# Reviewing an antibody Fv against the co-chaperonin GroES

Target, bacterial co-chaperonin GroES (the sequence may be one domain of it): MNLQPLNGHVLLRPVEAEEKTAGGLYVPDSARELPAEGYVEAKPSGASDDIAIGDRVLYKKFSGEEIQLDGKKLRLVLEGDLLAKYVETDEIPD

Starting antibody, heavy and light variable domains: VH: QVQLQQSGAELMKPGASVKISCKATGYTFNNYLVEWVKQRPGHGLEWIGEILLVLGITHYNEKFKGKATFTADKSSNTAYMQLSSLTSEDSAVYYCAREGDESAVPMAYWGQGTSVTVSS VL: DIKMTQSPSSMYASLGERVTITCKASQDVFSALNWFQQKPGKSPKTLIYRTSNLADGVPSRFSGSGSGQDYSLTISSLEYEDMGIYYCLQDFKRPYTFGSGTKLEIK

The predicted pose of the binder on its target:
Amino acid sequence: MNLQPLNGHVLLRPVEAEEKTAGGLYVPDSARELPAEGYVEAKPSGASDDIAIGDRVLYKKFSGEEIQLDGKKLRLVLEGDLLAKYVETDEIPD
Amino acid sequence: QVQLQQSGAELMKPGASVKISCKATGYTFNNYLVEWVKQRPGHGLEWIGEILLVLGITHYNEKFKGKATFTADKSSNTAYMQLSSLTSEDSAVYYCAREGDESAVPMAYWGQGTSVTVSS
Amino acid sequence: DIKMTQSPSSMYASLGERVTITCKASQDVFSALNWFQQKPGKSPKTLIYRTSNLADGVPSRFSGSGSGQDYSLTISSLEYEDMGIYYCLQDFKRPYTFGSGTKLEIK
Repeated sequence: MNLQPLNGHVLLRPVEAEEKTAGGLYVPDSARELPAEGYVEAKPSGASDDIAIGDRVLYKKFSGEEIQLDGKKLRLVLEGDLLAKYVETDEIPD
Repeated sequence: QVQLQQSGAELMKPGASVKISCKATGYTFNNYLVEWVKQRPGHGLEWIGEILLVLGITHYNEKFKGKATFTADKSSNTAYMQLSSLTSEDSAVYYCAREGDESAVPMAYWGQGTSVTVSS
Repeated sequence: DIKMTQSPSSMYASLGERVTITCKASQDVFSALNWFQQKPGKSPKTLIYRTSNLADGVPSRFSGSGSGQDYSLTISSLEYEDMGIYYCLQDFKRPYTFGSGTKLEIK
């Protein structure tokens, strides 16, 4: 079953907490204040071209609404609540 | 509880640079967005950009790229904004504001403002 | 950039009067619309976030409504302490943009 987000939302599959440190931007020394992360599962046709399906993104903590679909936890998040995305690191643009 | 303390007023010459600080107190963690806002008399409020303190991730209003530079010292929960190549159009009150602790409340806490005056 | 057109730019109203301030976005902001109050000599204060949610400590005479491109702030019964400048802000898409402000004075 495929969901198409509406009303300015992006559909994310949240990254589980144990996965965040494997490819994250940083690992805090003592805090459990890791930013929320997810993979883009779907976006509306009017969403920003900077966000692609499959991108791994950071989003505002506690943003959006959690849903379950076919046993998966997904999250609907407003586009403006996205903060950053991971990019290839082999050739870092300025 | 949460307070944002900004650095004091600045009187600057054209062409100089100024660095404004915004220190957060009342909590021990820095996974929050800090917003920077400009207010000139008669021009209302203008969003300059934001920084996520814990990671140093920044977003700039294109209008202020090259003018404003954000940095952070996460150990002291302090955000900084540097304004370069000052002109009279940079004379304004500058605010920092922090998002709320939950519910995605934007700019829930505001600093007291820092007045920058650029003399001719 | 999303332009926020705020109306009126200024107004006079009487104590106890119902006051409505409007804000129109140049495109749909999907209820990511917030209201701020700034009293003379003070920092802005958040009144309403996400269209209709009252921030902590804000009197219940304030309410917000709207959808799509059209939003409003209502003060059900104006009090002296409500004088100041009111701003809307969209935080749906960067750069975030404020309305031009509405100066509210009591006659």

## The site

GroES is the lid that closes the GroEL folding chamber. The starting antibody was modelled against a patch of mixed character. Lys60 supplied positive charge, while Glu33, Glu79 and Asp81 supplied negative charge. Pro35, Leu83 and Ala84 gave greasy surface, and Asn7, Gly8, Gly80 and Leu82 completed the ground it covered.

The heavy chain sat over Glu33, Pro35, Lys60, Leu83 and Ala84. Heavy Leu33 lay against Lys60 and Leu83, and heavy His59 hydrogen-bonded to the backbone of Leu83. The light chain covered Asn7, Gly8 and the stretch from Glu79 to Leu82, with a salt bridge from light Arg50 to Asp81.

Everything reported here about structure and binding was computed, not measured. Binder residues are labelled heavy or light and numbered sequentially along each chain; residues without a label belong to the target. Each variant was built on the running best, which at first was the starting antibody.

## The Asn7 and Gly8 corner, and the loops around it

The first variant carried two swaps: heavy valine 54 to methionine, in the second heavy loop, and light phenylalanine 30 to isoleucine, in the first light loop. Heavy Val54 had no steady contact with the target, while light Phe30 lay against Asn7 and Gly8. The pair ranked lower than the running best, which stayed as it was. The model placed neither new side chain reliably, so the contacts do not explain the drop. One possibility is that isoleucine, though greasy, could not replace a flat aromatic ring over Asn7 and Gly8.

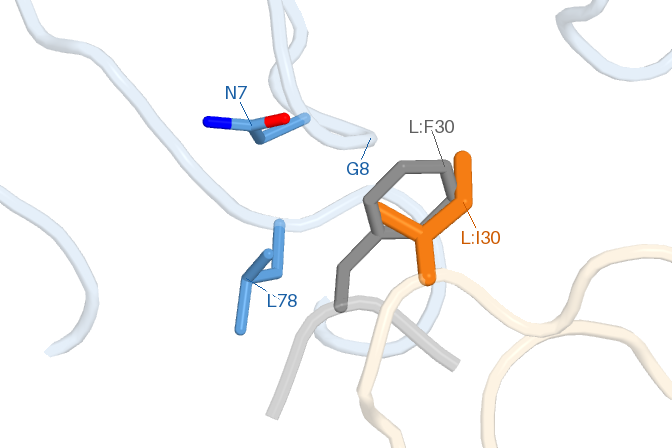
Light phenylalanine 30 (gray) to isoleucine (orange), with target residues Asn7, Gly8 and Leu78 in blue. In every panel, a dashed line is a polar contact in that particular model; some don't hold up in repeat predictions, and the text doesn't count them.

The next variant made one swap, heavy alanine 104 to isoleucine, in the third heavy loop. Ala104 had touched nothing steadily. The variant scored about level with the running best and was not carried forward. In its model, Ile104 reached Ser63, heavy Leu52 met Pro35, heavy Glu102 met Phe62 and heavy Ser103 met Lys60, but heavy Leu33 lost its contact with Lys60. That loss may have offset the gains.

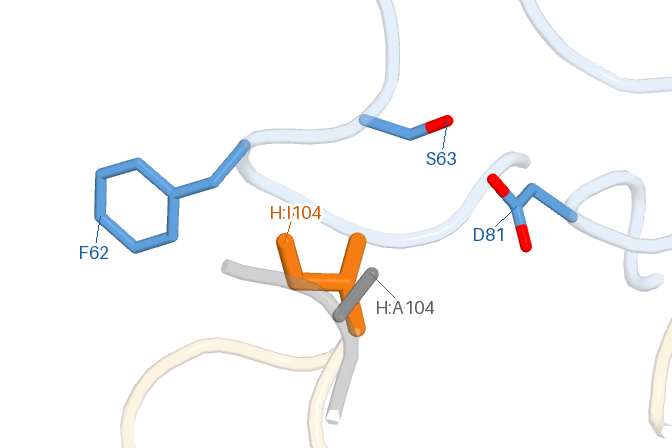
Heavy alanine 104 to isoleucine, with target residues Phe62, Ser63 and Asp81.

Three swaps then came together: heavy leucine 55 to serine, light phenylalanine 92 to arginine and light tyrosine 96 to arginine. Heavy Leu55 had rested on Pro35. Light Phe92, in the third light loop, had packed against Gly8 and Glu79 while its backbone paired with that of Gly80, and light Tyr96 had only grazed Lys60 and Gly80. The variant was predicted to diminish binding, and the running best was kept. None of the three new side chains had a dependable position. Adding positive charge near Lys60 is a plausible cost, but the swaps cannot be separated.

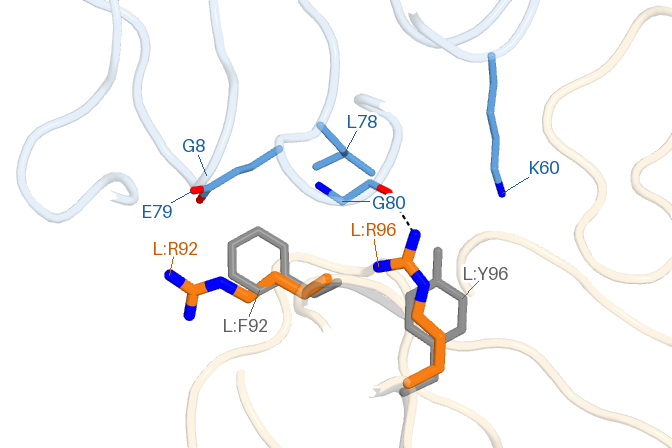
Light phenylalanine 92 and tyrosine 96, both to arginine, with target residues Gly8, Lys60, Leu78, Glu79 and Gly80.

Light position 30 was then tested alone, phenylalanine to glutamine. The old ring still covered Asn7 and Gly8. This variant scored below the running best and was set aside. The model did not settle where Gln30 went. Because nothing else changed, the drop belongs to this swap, perhaps because glutamine is polar but has no aromatic ring.

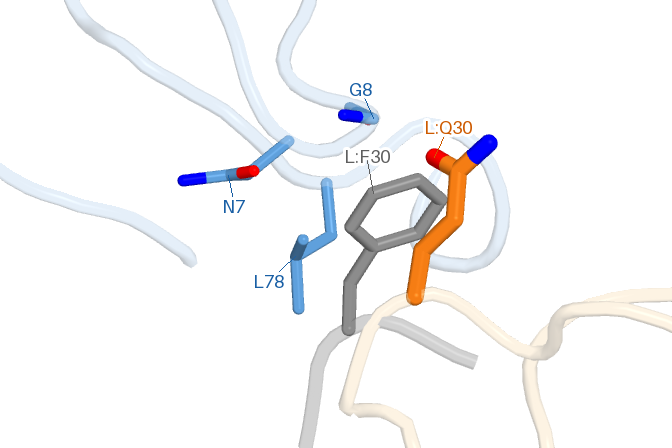
Light phenylalanine 30 to glutamine, with target residues Asn7, Gly8 and Leu78.

## The Glu33 edge and the first loops

Another three-part variant combined heavy phenylalanine 29 to methionine, heavy valine 54 to asparagine and light phenylalanine 92 to arginine. Heavy Phe29, in the first heavy loop, had made only marginal contact with Glu33, and heavy Val54 none that was steady. Light Phe92 had its packing on Gly8 and Glu79 and its backbone pairing with Gly80. The variant was expected to be a weaker binder, and the running best did not change. Again the new side chains could not be placed with confidence. Arginine 92 was present in both this variant and the earlier triple, which raises suspicion about it without proving the cause.

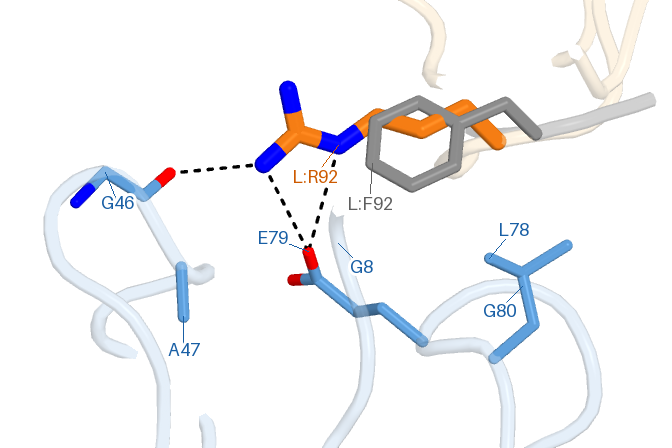
Light phenylalanine 92 to arginine, with target residues Gly8, Gly46, Ala47, Leu78, Glu79 and Gly80.

Two swaps followed in the first loops: heavy phenylalanine 29 to serine and light phenylalanine 30 to histidine. The first old ring barely met Glu33; the second lay on Asn7 and Gly8. This pair ranked higher and became the running best. Heavy Ser29 now hydrogen-bonded to Glu33, while light His30 kept the packing on Asn7 and Gly8 and added a hydrogen bond to Asn7. Polar groups facing polar neighbors probably helped, though the variant does not show how much each swap contributed.

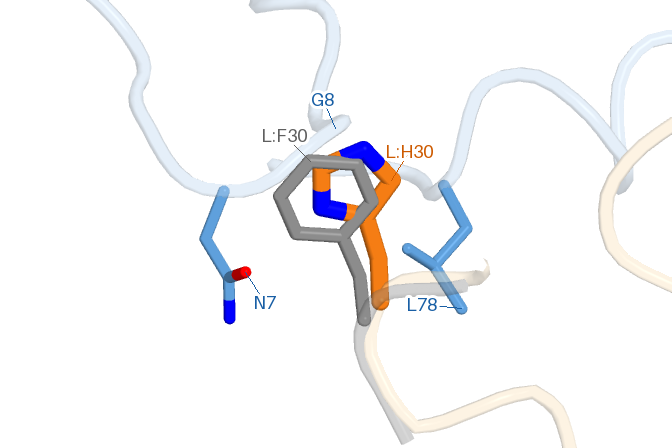
Light phenylalanine 30 to histidine, with target residues Asn7, Gly8 and Leu78.

On that new background, heavy asparagine 31 was changed to valine, alone. Asn31 had packed against Glu33, Leu34 and Pro35, and its side chain had hydrogen-bonded to the backbone of Leu34. The variant came out roughly even with the running best, which was retained. Val31 still covered Glu33 and Leu34 but lost both the hydrogen bond and the contact with Pro35. Valine's greasy surface may have made up for the lost polar contact.

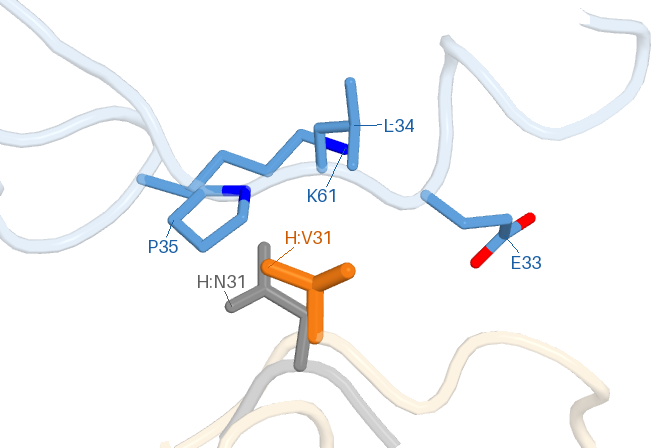
Heavy asparagine 31 to valine, with target residues Glu33, Leu34, Pro35 and Lys61.

## The Pro35 patch and the second heavy loop

The next variant paired heavy leucine 55 to phenylalanine with heavy aspartate 101 to threonine. Leu55 sat on Pro35, and Asp101, in the third heavy loop, only brushed Phe62. There was little to choose between this variant and the running best, which stayed in place. Phe55 held Pro35 and also reached Leu58, while Thr101 still just brushed Phe62. Elsewhere, heavy Asn31 lost its packing on Glu33 and Pro35, and heavy Val54 its contact with Pro35. The larger ring may have gained surface at its neighbors' expense.

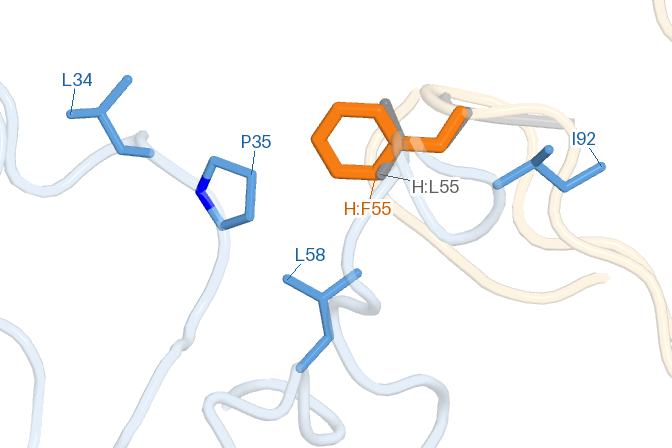
Heavy leucine 55 to phenylalanine, with target residues Leu34, Pro35, Leu58 and Ile92.

Three swaps came next: heavy asparagine 31 to tryptophan, heavy leucine 33 to glutamine and light histidine 30 to asparagine. The old residues were all in use: Asn31 on Glu33, Leu34 and Pro35, Leu33 on Lys60 and Leu83, and His30 on Asn7 and Gly8. The variant ranked far lower and was dropped. None of the replacements had a trustworthy position. Putting a polar side chain where leucine met Leu83 is one likely cost, but any of the three could have contributed.

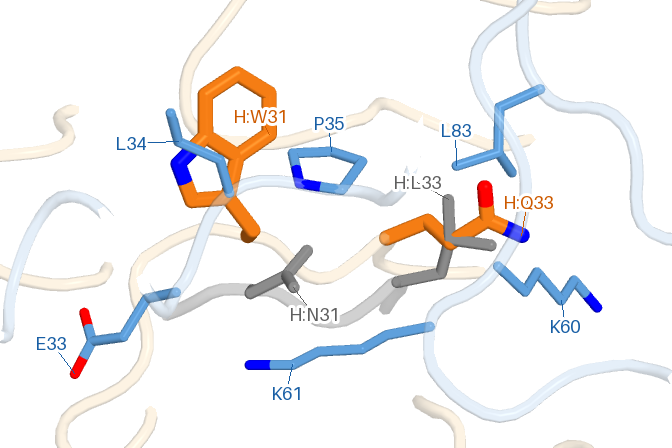
Heavy asparagine 31 to tryptophan and heavy leucine 33 to glutamine, with target residues Glu33, Leu34, Pro35, Lys60, Lys61 and Leu83.

Light phenylalanine 92 was then cut back to alanine, with no other change. The ring had packed on Gly8 and Glu79, and the residue's backbone had paired with that of Gly80. The result was nearly indistinguishable from the running best, which was kept. Ala92 preserved the backbone pairing but gave up the packing, suggesting that the large ring contributed little here.

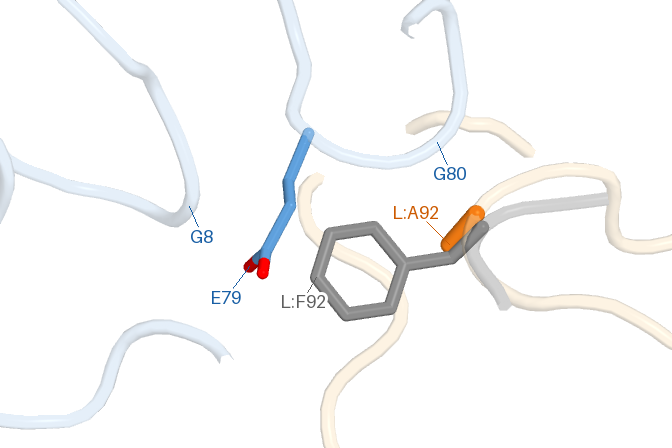
Light phenylalanine 92 to alanine, with target residues Gly8, Glu79 and Gly80.

The next three swaps were heavy valine 54 to arginine, heavy threonine 58 to lysine and light aspartate 91 to threonine. Val54 now rested on Pro35, Thr58 had no steady contact, and light Asp91 just met Gly80. The variant was expected to hurt binding, so the running best stood. Arg54 moved to Leu34, Lys58 found no steady partner, and Thr91 touched Gly80 as lightly as before. Heavy Ser29 also lost its hydrogen bond to Glu33. A long charged chain may suit the proline patch less well than valine, but the three swaps remain entangled.

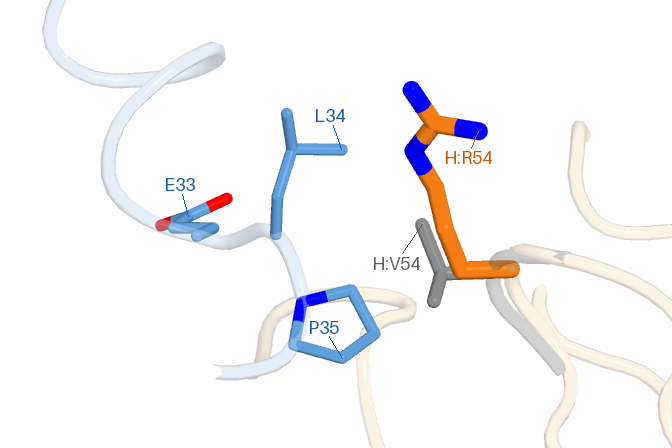
Heavy valine 54 to arginine, with target residues Glu33, Leu34 and Pro35.

Heavy leucine 55 to phenylalanine then returned, this time with light phenylalanine 92 to lysine. The old pair covered Pro35 on the heavy side and Gly8 and Glu79 on the light side. This variant scored below the running best and went no further. Phe55 again met Pro35 and Leu58, and Lys92 kept the backbone pairing with Gly80 but not the packing. Alanine had lost the same packing without a clear penalty, so the lysine's charge or length is a more likely problem than the missing ring.

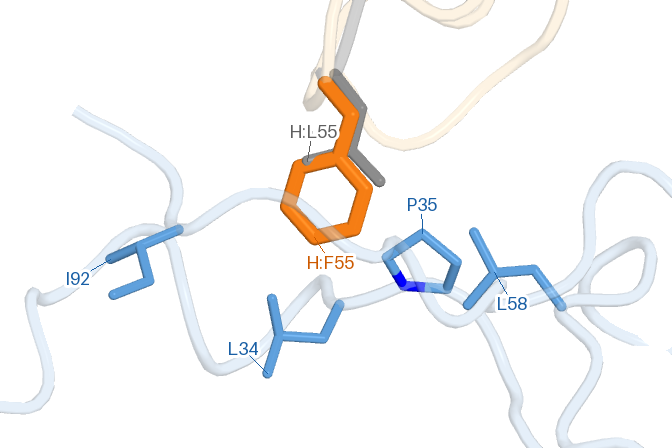
Heavy leucine 55 to phenylalanine, with target residues Leu34, Pro35, Leu58 and Ile92.

## The Lys60 and Leu83 center

Two swaps then paired heavy leucine 33 to tyrosine with light histidine 30 to phenylalanine, the latter restoring the starting residue. Leu33 had packed on Lys60 and Leu83; His30 had packed on Asn7 and Gly8 and hydrogen-bonded to Asn7. The variant was predicted to be a much weaker binder, leaving the running best unchanged. Neither new side chain was placed reliably. Tyrosine is bulkier than leucine and may not have fitted, although losing histidine's polar contact could also have mattered.

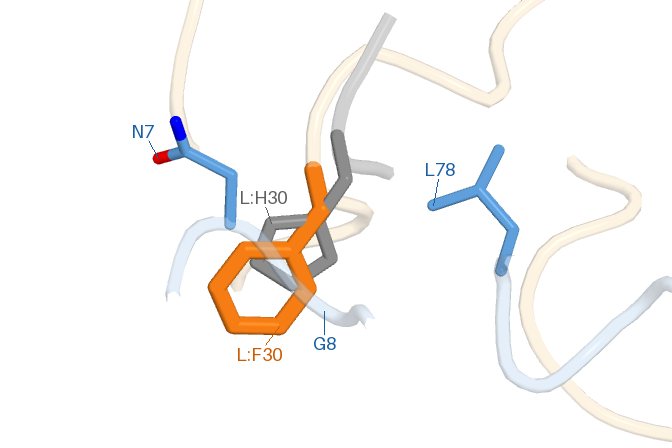
Light histidine 30 to phenylalanine, with target residues Asn7, Gly8 and Leu78.

Another variant joined heavy leucine 33 to arginine, heavy aspartate 101 to leucine and light arginine 50 to asparagine. Leu33 packed on Lys60 and Leu83, Asp101 barely met Phe62, and light Arg50 held its salt bridge with Asp81. It fell far below the running best and was discarded. No new side chain had a dependable position. Charge offers a reasonable explanation: Arg33 would sit near Lys60, and Asn50 could not form the salt bridge. The separate costs are unknown.

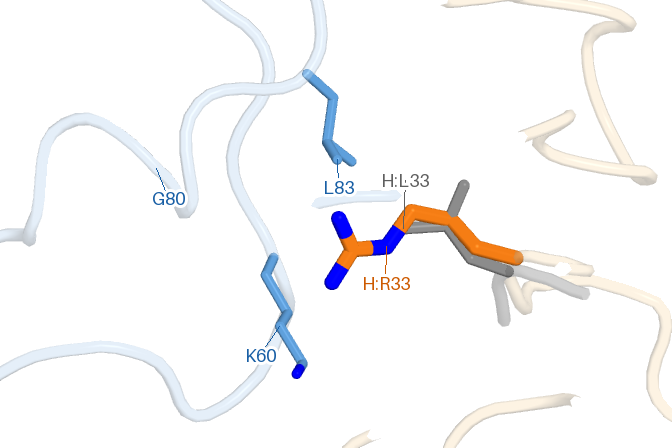
Heavy leucine 33 to arginine, with target residues Lys60, Gly80 and Leu83.

Heavy alanine 104 to isoleucine was tried again, alone, on the improved background. As before, Ala104 had no steady contact. This time the variant ranked higher and became the running best. Ile104 packed on Lys60 and Phe62, so the larger greasy side chain probably filled space that alanine had left empty. The same swap had made no clear difference on the starting antibody, so its value appears to depend on its surroundings.

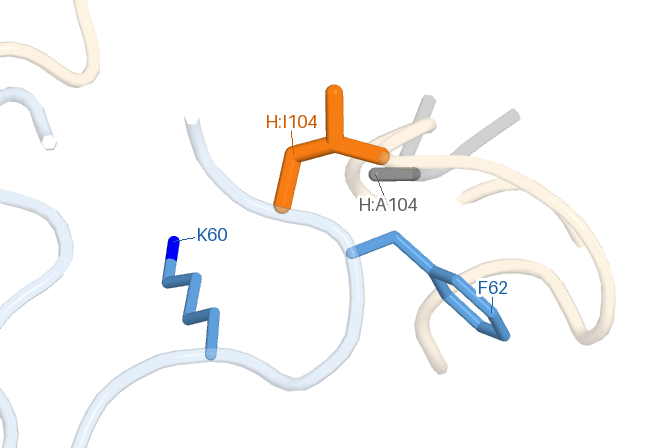
Heavy alanine 104 to isoleucine, with target residues Lys60 and Phe62.

The next pair was heavy leucine 33 to phenylalanine and light arginine 94 to histidine. Leu33 covered Lys60 and Leu83. Light Arg94, although close to the like-charged Lys60, hydrogen-bonded to the backbone of Gly80 and Leu82. The variant was predicted to diminish binding severely, and the running best remained. Neither replacement could be located with confidence. Phenylalanine is greasy like leucine but larger, so size may have been the difficulty at heavy 33; the histidine's share is unresolved.

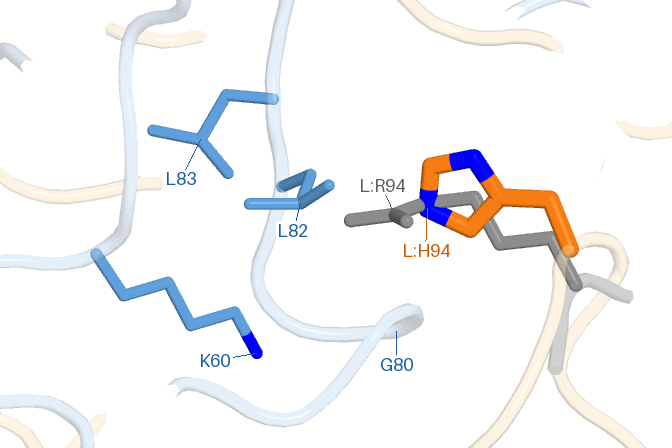
Light arginine 94 to histidine, with target residues Lys60, Gly80, Leu82 and Leu83.

## From Pro35 and Leu58 across to Phe62

Three swaps were then combined: heavy leucine 55 to tyrosine, heavy valine 105 to alanine and light phenylalanine 92 to asparagine. Leu55 rested on Pro35, and Val105 had no steady contact. Light Phe92 packed on Gly8, Leu78 and Glu79, with its backbone paired to Gly80. The variant was predicted to boost binding and became the running best. Tyr55 covered Pro35 and Leu58, Ala105 still touched nothing steadily, and Asn92 only skimmed Gly80. Tyrosine's broad ring probably helped on the heavy side, but phenylalanine had reached the same two residues without a gain, so the contacts do not fully explain the result.

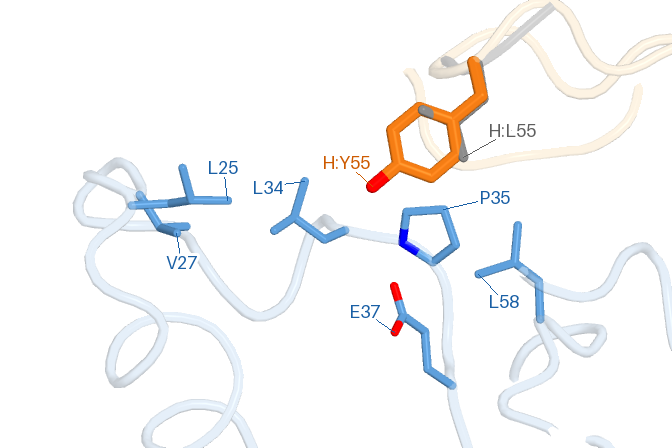
Heavy leucine 55 to tyrosine, with target residues Leu25, Val27, Leu34, Pro35, Glu37 and Leu58.

The following variant changed heavy serine 103 to glutamate and light alanine 55 to valine. Ser103 had only a slight contact with Phe62, and light Ala55 had none that was steady. The variant ranked about equal to the running best and was not adopted. Glu103 touched Phe62 no more firmly, Val55 remained without a steady contact, and heavy Ser29 lost its packing on Glu33. With no new contact from either swap, a flat result is unsurprising.

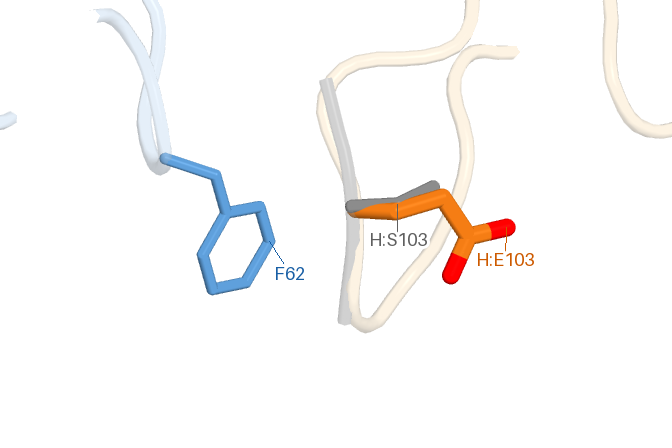
Heavy serine 103 to glutamate, with target residue Phe62.

## The finished complex

The overall best was the variant with heavy Tyr55, heavy Ala105 and light Asn92, which also carried heavy Ser29, heavy Ile104 and light His30 from earlier rounds. It ranked far above the starting antibody, though its modelled interface deserves only moderate confidence.

Final antibody, heavy and light variable domains: VH: QVQLQQSGAELMKPGASVKISCKATGYTSNNYLVEWVKQRPGHGLEWIGEILLVYGITHYNEKFKGKATFTADKSSNTAYMQLSSLTSEDSAVYYCAREGDESIAPMAYWGQGTSVTVSS VL: DIKMTQSPSSMYASLGERVTITCKASQDVHSALNWFQQKPGKSPKTLIYRTSNLADGVPSRFSGSGSGQDYSLTISSLEYEDMGIYYCLQDNKRPYTFGSGTKLEIK

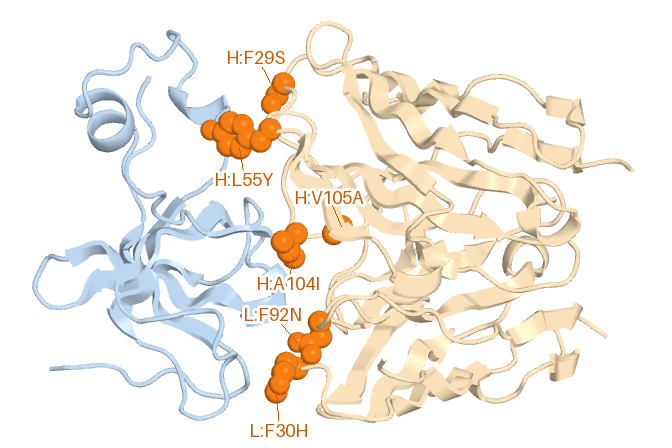
The whole final complex, with the target in pale blue, the binder in pale orange and the side chains that differ from the start as orange spheres.

## What this site wants from a binder

At the center, the predictions favor keeping leucine at heavy 33, against Lys60 and Leu83. Glutamine, tyrosine, arginine and phenylalanine all appeared in variants that fell far behind. Each had company, so the evidence is consistent rather than conclusive.

Around Pro35, they favor a broad, mostly greasy surface. Tyrosine at heavy 55 was part of the best design, phenylalanine gave no gain, and serine appeared in a losing combination. Valine at heavy 54 is the safer choice, since methionine, asparagine and arginine all came in weaker combinations. Heavy Asn31 tolerated valine, while tryptophan appeared only in a variant that did very badly. Toward Phe62, isoleucine at heavy 104 is favored on the improved background.

Over Asn7 and Gly8, light position 30 appears to want an aromatic ring, preferably one with polar character. Histidine fits that description, and glutamine was worse on its own. Small polar serine at heavy 29 suits the Glu33 edge, although its benefit was never separated from that of His30.

At light 92, a large ring seems unnecessary: alanine held level and asparagine was part of the best design. Arginine and lysine are best avoided there, because every variant carrying them ranked lower. Light Arg50 and Arg94 are worth keeping for their modelled bonds to Asp81 and to the backbone of Gly80, though each was replaced only alongside a change at heavy 33. In the final model, light Asp91 and Tyr96 also bonded to Lys60, which argues for leaving them alone and for not adding positive charge nearby.